# Residue replacements in a nanobody designed against a bacterial transposase

Target, a bacterial transposase: MTSIDLLKFMLPDFLVDHFEVVSANDTEEILHLYFEEKIKPPKEFDTLELVSKGFQDEITIQDFPLRGKLVYLHIKRRRWTNKSNGEIIKRDWTLVAKGTRMTEEFAAFLKEINR

Starting nanobody binder, numbered sequentially along the chain: EVQLVESGGGVVQPGRSLRLSCAASGFTFSDYYMHWVRQAPGKGLEWIGNIDDGGSTGYNPSLKSLVTISRDDSTNTLYLQMNSLRAEDTAIYYCARANLKSILLLPDYWGKGTLVTVSS

The predicted pose of the binder on its target:
Amino acid sequence: MTSIDLLKFMLPDFLVDHFEVVSANDTEEILHLYFEEKIKPPKEFDTLELVSKGFQDEITIQDFPLRGKLVYLHIKRRRWTNKSNGEIIKRDWTLVAKGTRMTEEFAAFLKEINR
Amino acid sequence: EVQLVESGGGVVQPGRSLRLSCAASGFTFSDYYMHWVRQAPGKGLEWIGNIDDGGSTGYNPSLKSLVTISRDDSTNTLYLQMNSLRAEDTAIYYCARANLKSILLLPDYWGKGTLVTVSS
């Protein structure tokens, strides 16, 4: 099993539920992990008729080091267009995670990916 | 000093069940998420599942029907129940502590593992 395969299953449920690990770049000094938001339409907007509009700009977040390696998380979030009014729709990750128990570090991460 | 010690491995016949234990010391066990991971001979690591500080579990979908993770915070012990064992379940089984400072909750400490051999 590759490192990507291990990561796909052991990550926090919130990440596994909403994102895919699409690649990893593991050097001697740095671990890069690349995440893409899943293509399924946002549940909280299921009353709207949405058309996929690709990805927002990638966000890079540094995580706590892993055995001396720097760890960088590269996050691609999606966006959609509301067909009825042309508005761009993107998820509010703090609202998506509302009611979920989480660490202080994960809560800060959610605020970062909400930018 | 954080220590994790797995036990309960050994030789077991196919179709049987086995319960593994992981004794934790050197930290407040009840505060931590814990993982079980295994490694078959000549293969990479395979995640089995985890359990959070409230007892809620998550599992590798390919193993979900075969395993159960539990914890006893009063004895600082993590458990892995495995059922209907097959030859492909032969592996070293590790417990690991999730790093609460990590966004990803990646392991910061691992046990040395316990060997399970499924053989007739």

All structures and binding outcomes were computed predictions, and none was measured.

## Leucine 104 to tryptophan

For leucine 104 to tryptophan, in the binder's CDR3, predicted binding was far lower than for the starting design, which remained the incumbent. Leu104 had rested against target Leu11, Phe35 and Leu73, its backbone hydrogen-bonded to target Asp63. The variant could not be placed reliably, suggesting that tryptophan was too bulky for this hydrophobic pocket.

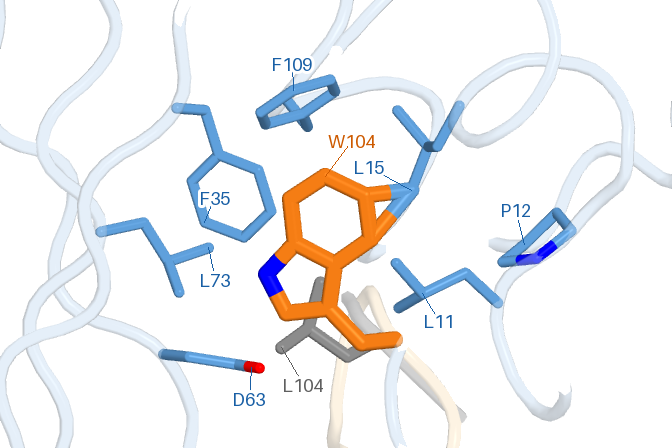
Leucine 104 to tryptophan, with the old side chain gray, the new one orange, and target residues including Leu11, Phe35 and Leu73 blue. These views use one predicted model apiece and draw its polar contacts as dashes; the text follows the consensus of the predictions, so the two can differ.

## Isoleucine 103 to leucine

The binder with isoleucine 103 to leucine, in CDR3, was predicted to be comparable to the incumbent and was not adopted. Leucine kept the backbone hydrogen bond to target Asp63 and the packing against target Asp63, Leu73, Glu105, Phe106 and Phe109. This largely nonpolar site apparently accepted either isomer.

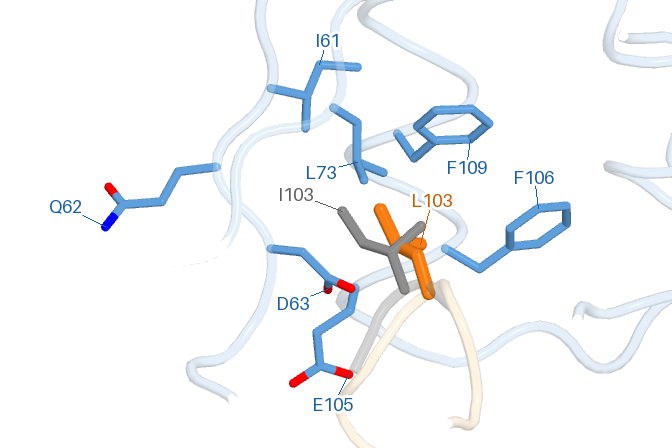
Isoleucine 103 to leucine, with target Asp63, Leu73, Phe106 and Phe109.

## Tyrosine 33 to valine, serine 102 to isoleucine, leucine 105 to valine

The computed verdict on tyrosine 33 to valine, serine 102 to isoleucine and leucine 105 to valine was strongly unfavorable. Binder Tyr33, in CDR1, had grazed target Arg101, while in CDR3 Ser102 had hydrogen-bonded to target Asp63 and Leu105 had lain against target Pro12. No dependable complex emerged to show which replacement mattered.

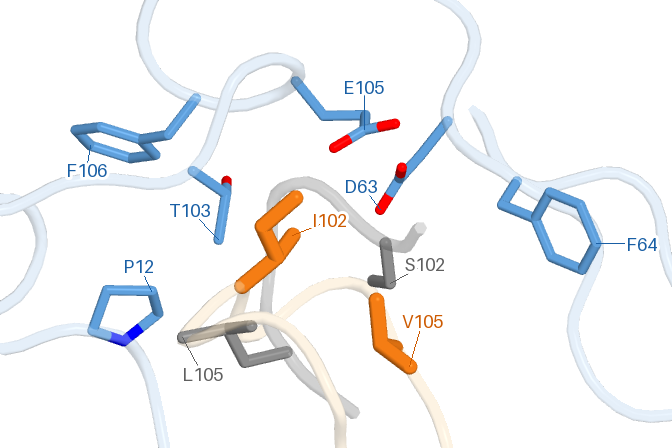
Serine 102 to isoleucine and leucine 105 to valine, laid onto the incumbent's pose near target Pro12 and Asp63.

## Lysine 101 to tryptophan, serine 102 to valine, leucine 104 to valine

The variant combining lysine 101 to tryptophan, serine 102 to valine and leucine 104 to valine had greatly diminished predicted binding. The original residues had met target Phe64, Asp63 and the Leu11 pocket, respectively. The new binding mode was uncertain, leaving the cause unresolved.

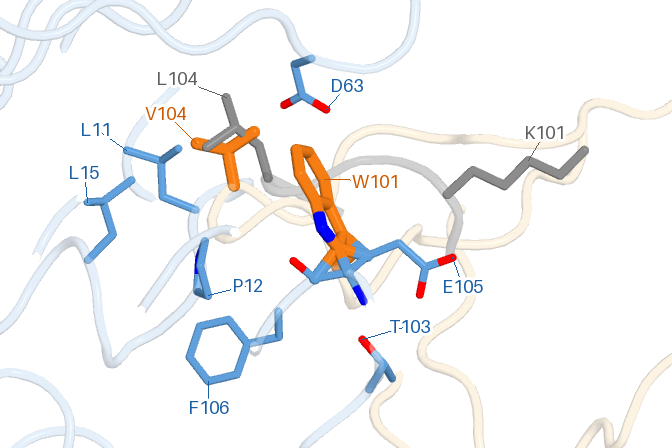
Leucine 104 to valine and lysine 101 to tryptophan, with target Leu11, Asp63 and Glu105.

## Leucine 100 to methionine, leucine 104 to tyrosine, leucine 105 to aspartate

With leucine 100 to methionine, leucine 104 to tyrosine and leucine 105 to aspartate in place, the binder was expected to bind far worse. It found no convincing position on the target. A large ring in the Leu104 site or a charge beside nonpolar target Pro12 could each have contributed.

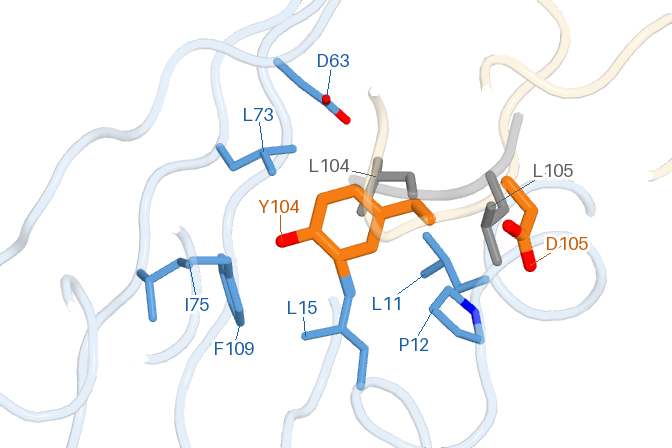
Leucine 104 to tyrosine and leucine 105 to aspartate, with target Leu11, Pro12 and Leu73.

## Leucine 100 to methionine

Alone, leucine 100 to methionine looked like an improvement in the predictions, and this variant became the incumbent. Both side chains at this CDR3 position only brushed target Glu105, and binder Leu105 lost its packing against target Pro12. The contacts did not explain the gain.

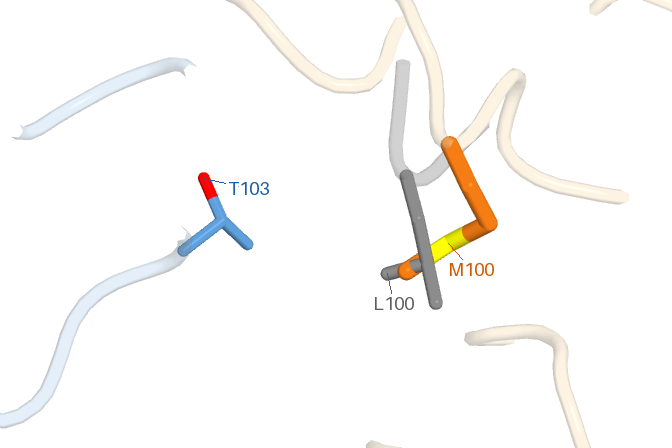
Leucine 100 to methionine, with target Thr103.

## Glycine 58 to lysine

For glycine 58 to lysine, in CDR2, predicted binding was higher, and the replacement was carried forward. Glycine had made no consistent contact, whereas lysine formed a salt bridge with target Asp13 and a hydrogen bond to the backbone of target Leu11. Its length and positive charge probably extended the interface to this acidic spot. Binder Tyr33 also gained a hydrogen bond to target Arg101, and binder Asn99 one to the backbone of target Pro65.

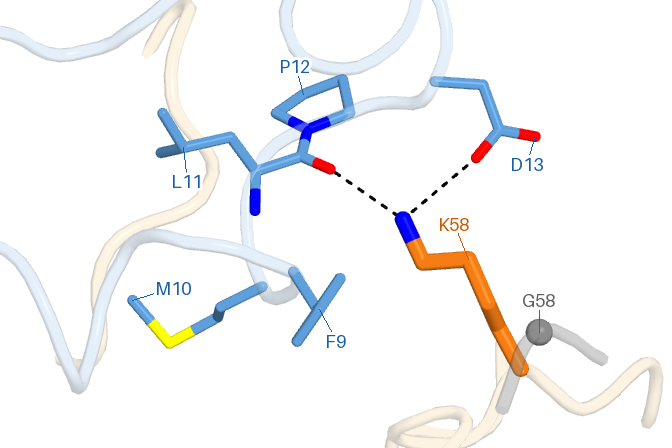
Glycine 58 to lysine, with target Leu11, Pro12 and Asp13.

## Lysine 58 to asparagine, methionine 100 to proline, lysine 101 to glycine

The binder with lysine 58 to asparagine, methionine 100 to proline and lysine 101 to glycine was predicted to be much weaker than the incumbent. Asn58 scarcely reached target Asp13, and Gly101 kept only a glancing contact with target Phe64. Adjacent proline and glycine may also have altered the shape of CDR3, although the effects were not separated.

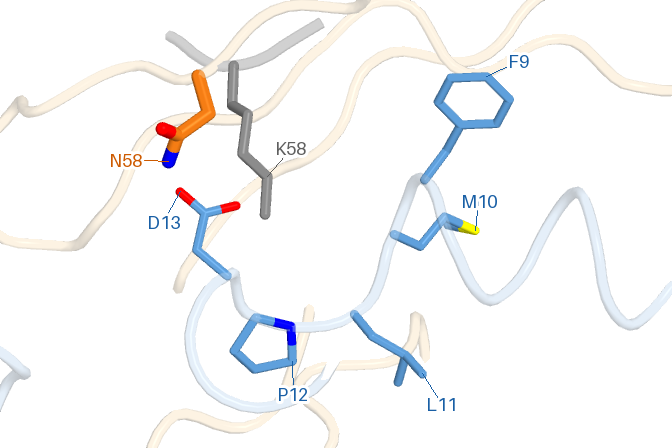
Lysine 58 to asparagine, with target Leu11 and Asp13.

## Histidine 35 to tyrosine, serine 102 to lysine, aspartate 108 to tyrosine

The computed verdict on histidine 35 to tyrosine, serine 102 to lysine and aspartate 108 to tyrosine was strongly unfavorable. Binder His35, in CDR1, had touched target Met10, while Ser102 and Asp108, in CDR3, had met target Asp63 and Arg67. All three replacements added bulk, but no reliable complex was available to confirm crowding.

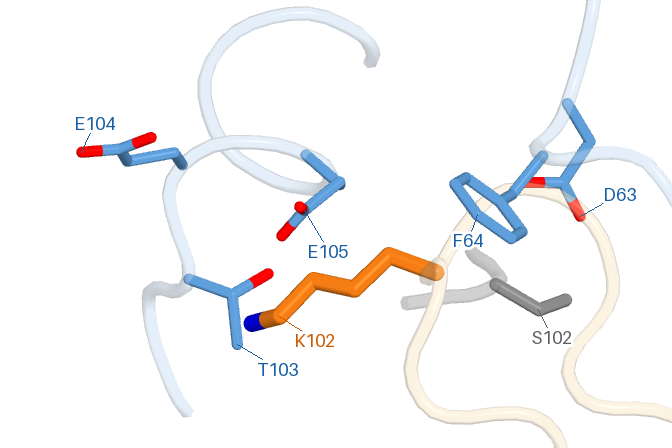
Serine 102 to lysine, laid onto the incumbent's pose near target Asp63 and Phe64.

## Lysine 101 to isoleucine, leucine 104 to tyrosine, aspartate 108 to methionine

The variant with lysine 101 to isoleucine, leucine 104 to tyrosine and aspartate 108 to methionine showed sharply diminished predicted binding. Contacts with target Phe64, the Leu11 pocket and Arg67 gave way to an ill-defined arrangement. This fitted poor tolerance of rings at position 104 without isolating that cause.

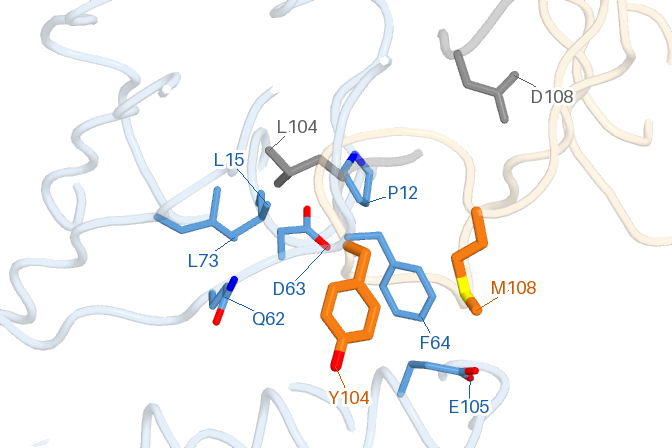
Leucine 104 to tyrosine and aspartate 108 to methionine, with target Asp63, Phe64 and Leu73.

## Tyrosine 33 to phenylalanine, serine 102 to histidine, proline 107 to threonine

With tyrosine 33 to phenylalanine, serine 102 to histidine and proline 107 to threonine in place, the binder was expected to bind worse. Lacking the hydroxyl, Phe33 merely leaned on target Arg101. His102 exchanged the hydrogen bond to target Asp63 for broader packing and bonds to the backbone of target Phe64 and Pro65. Thr107 kept proline's contact with target Met10. The new contacts apparently did not offset the accompanying losses.

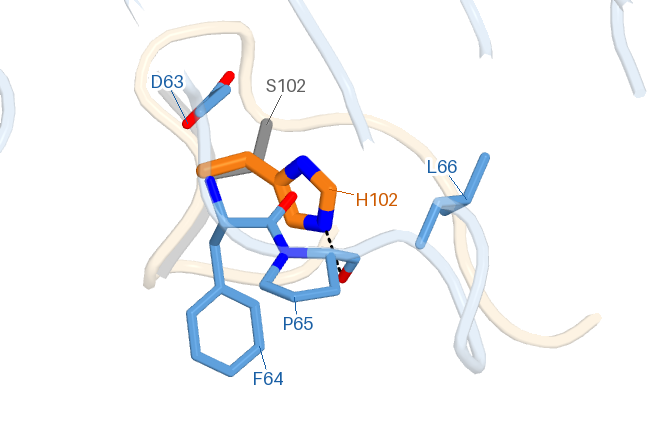
Serine 102 to histidine, with target Asp63, Phe64, Pro65 and Leu66.

## Lysine 58 to methionine

Lysine 58 to methionine looked like a large step backward in predicted binding. Methionine touched target Asp13 but formed neither the salt bridge nor the hydrogen bond to target Leu11. This suggested that lysine's benefit came from its charged amine more than its length.

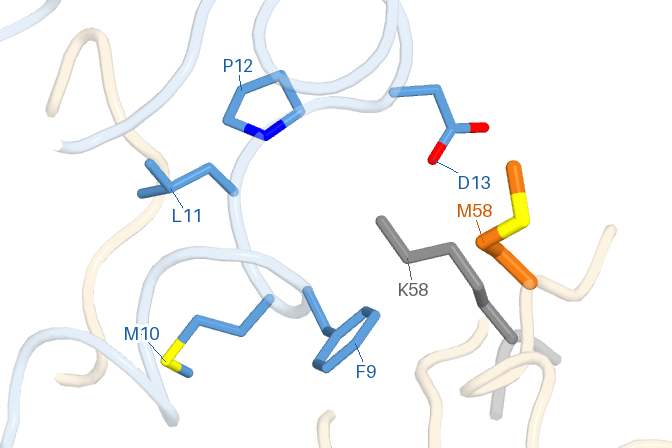
Lysine 58 to methionine, with target Leu11 and Asp13.

## Serine 102 to lysine

For serine 102 to lysine, predicted binding was far lower. Serine had hydrogen-bonded to target Asp63, but despite its complementary charge, lysine yielded no trustworthy complex. The long side chain may not have fitted.

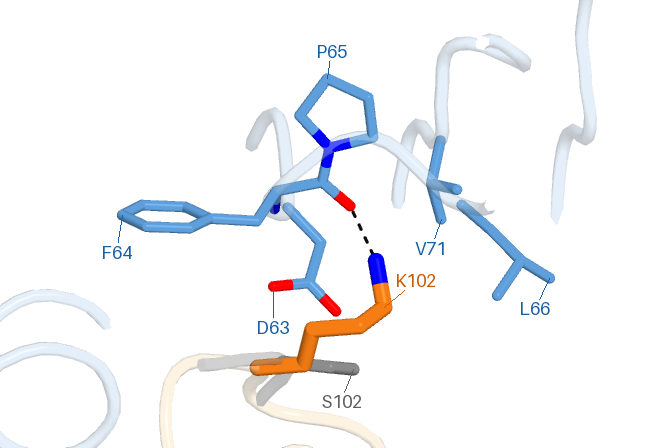
Serine 102 to lysine, with target Asp63, Phe64 and Leu66.

## Lysine 58 to asparagine, lysine 101 to arginine, leucine 105 to glutamine

The binder with lysine 58 to asparagine, lysine 101 to arginine and leucine 105 to glutamine was predicted to be stronger and became the incumbent. Binder Arg101 kept the contact with target Phe64 and added packing and a salt bridge with target Glu105. Gln105, like leucine, lay against target Pro12, while Asn58 made no lasting contact. Binder Leu104, Leu106 and Trp110 gained contacts with target Leu33, Leu7 and Met10, respectively. These gains presumably outweighed losing Lys58, but no single replacement could be credited.

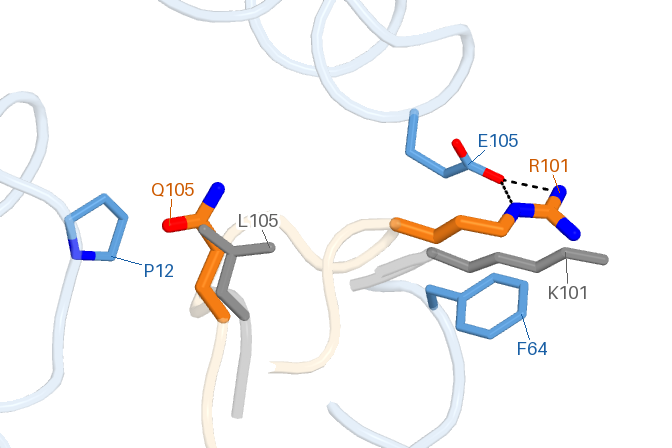
Lysine 101 to arginine and leucine 105 to glutamine, with target Pro12, Phe64 and Glu105.

## Histidine 35 to phenylalanine, isoleucine 103 to tyrosine, aspartate 108 to valine

The computed verdict on histidine 35 to phenylalanine, isoleucine 103 to tyrosine and aspartate 108 to valine was strongly unfavorable. No clear binding mode remained. Tyrosine may have overfilled the site beside target Phe106 and Phe109, although changes facing target Met10 and Arg67 could also have mattered.

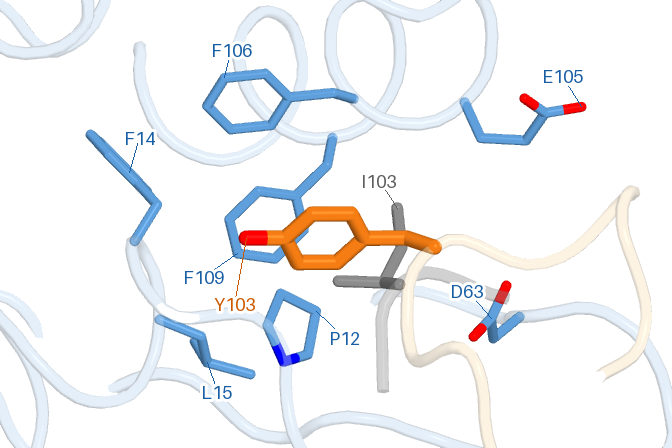
Isoleucine 103 to tyrosine, with target Asp63, Phe106 and Phe109.

## Glutamine 105 to glycine

The glutamine 105 to glycine variant had greatly diminished predicted binding. Glycine gave up target Pro12 and only grazed target Met10, while binder Asn99, Arg101 and Asp108 also lost contacts. Added flexibility may have loosened the whole loop.

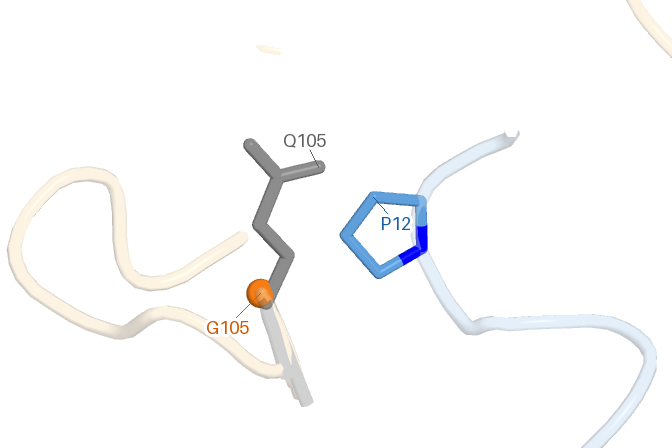
Glutamine 105 to glycine, with target Pro12.

## Arginine 101 to valine

With arginine 101 to valine in place, the binder was expected to bind about equally well, and the incumbent was retained. Valine still packed against target Phe64 and Glu105, but the salt bridge disappeared, as did the hydrogen bonds from binder Asn99 and Ser102. Packing therefore seemed sufficient here.

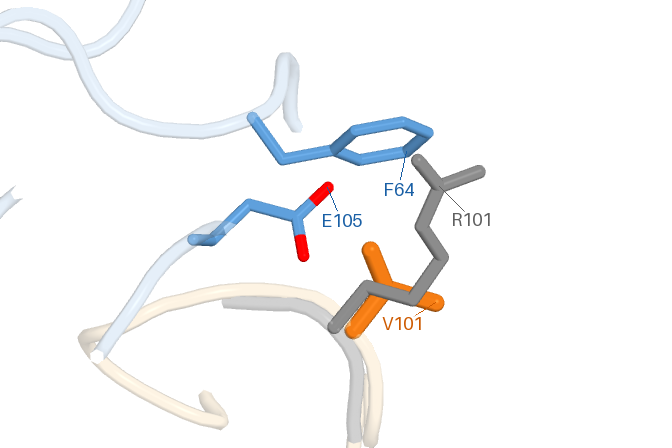
Arginine 101 to valine, with target Phe64 and Glu105.

## Serine 102 to alanine

Serine 102 to alanine looked like a step backward in predicted binding. Alanine touched target Phe64 instead of hydrogen-bonding to target Asp63, and binder Asn99 lost its bond to target Pro65. The hydroxyl probably suited this polar site, but both bonds had vanished without penalty in the preceding variant, so their loss was an incomplete explanation.

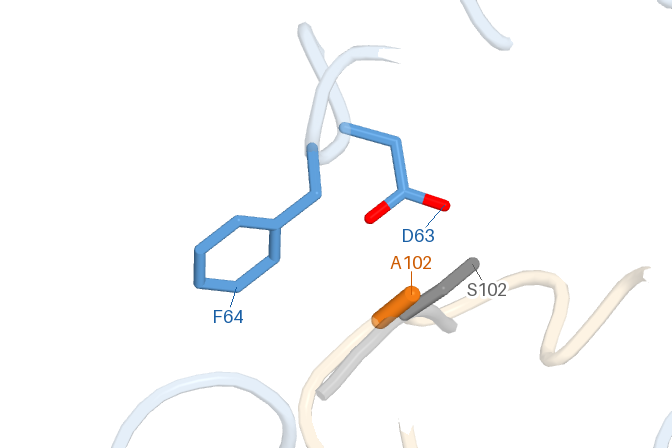
Serine 102 to alanine, with target Asp63 and Phe64.

## The final design and the target's preferences

The best design combined glycine 58 to asparagine, leucine 100 to methionine, lysine 101 to arginine and leucine 105 to glutamine. It had a confidently modelled interface and was predicted to bind far better than the starting design.

Final sequence: EVQLVESGGGVVQPGRSLRLSCAASGFTFSDYYMHWVRQAPGKGLEWIGNIDDGGSTNYNPSLKSLVTISRDDSTNTLYLQMNSLRAEDTAIYYCARANMRSILQLPDYWGKGTLVTVSS

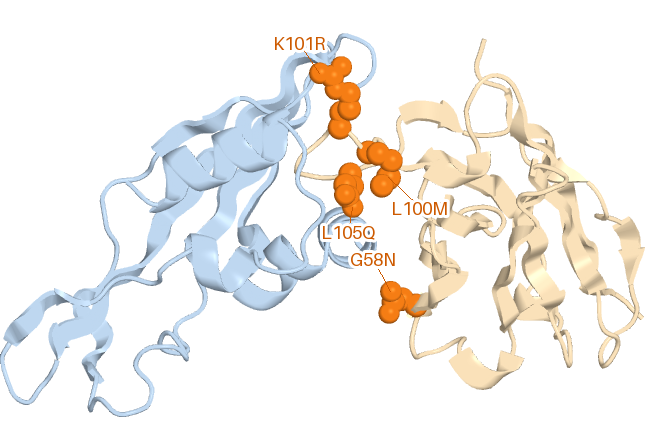
The final complex, with the target pale blue, the binder pale orange and side chains differing from the start as orange spheres.

The predictions favored medium-sized aliphatic residues at the center of CDR3: isoleucine or leucine at 103 and leucine at 104, occupying hydrophobic sites with their backbones bonded to target Asp63. Around them, binder His35, Leu45, Trp47, Pro61 and Pro107 covered target Leu6, Phe9 and Met10, and binder Asp53 paired with target Arg101.

They also favored serine at binder position 102, methionine over leucine at 100, arginine or valine at 101 against target Phe64, and glutamine or leucine at 105. At 58, lysine outperformed glycine and methionine, although the best combination carried asparagine. They disfavored tryptophan at 104, lysine or alanine at 102 and glycine at 105, while tyrosine at 103 or 104 fared poorly but was tested only in combinations.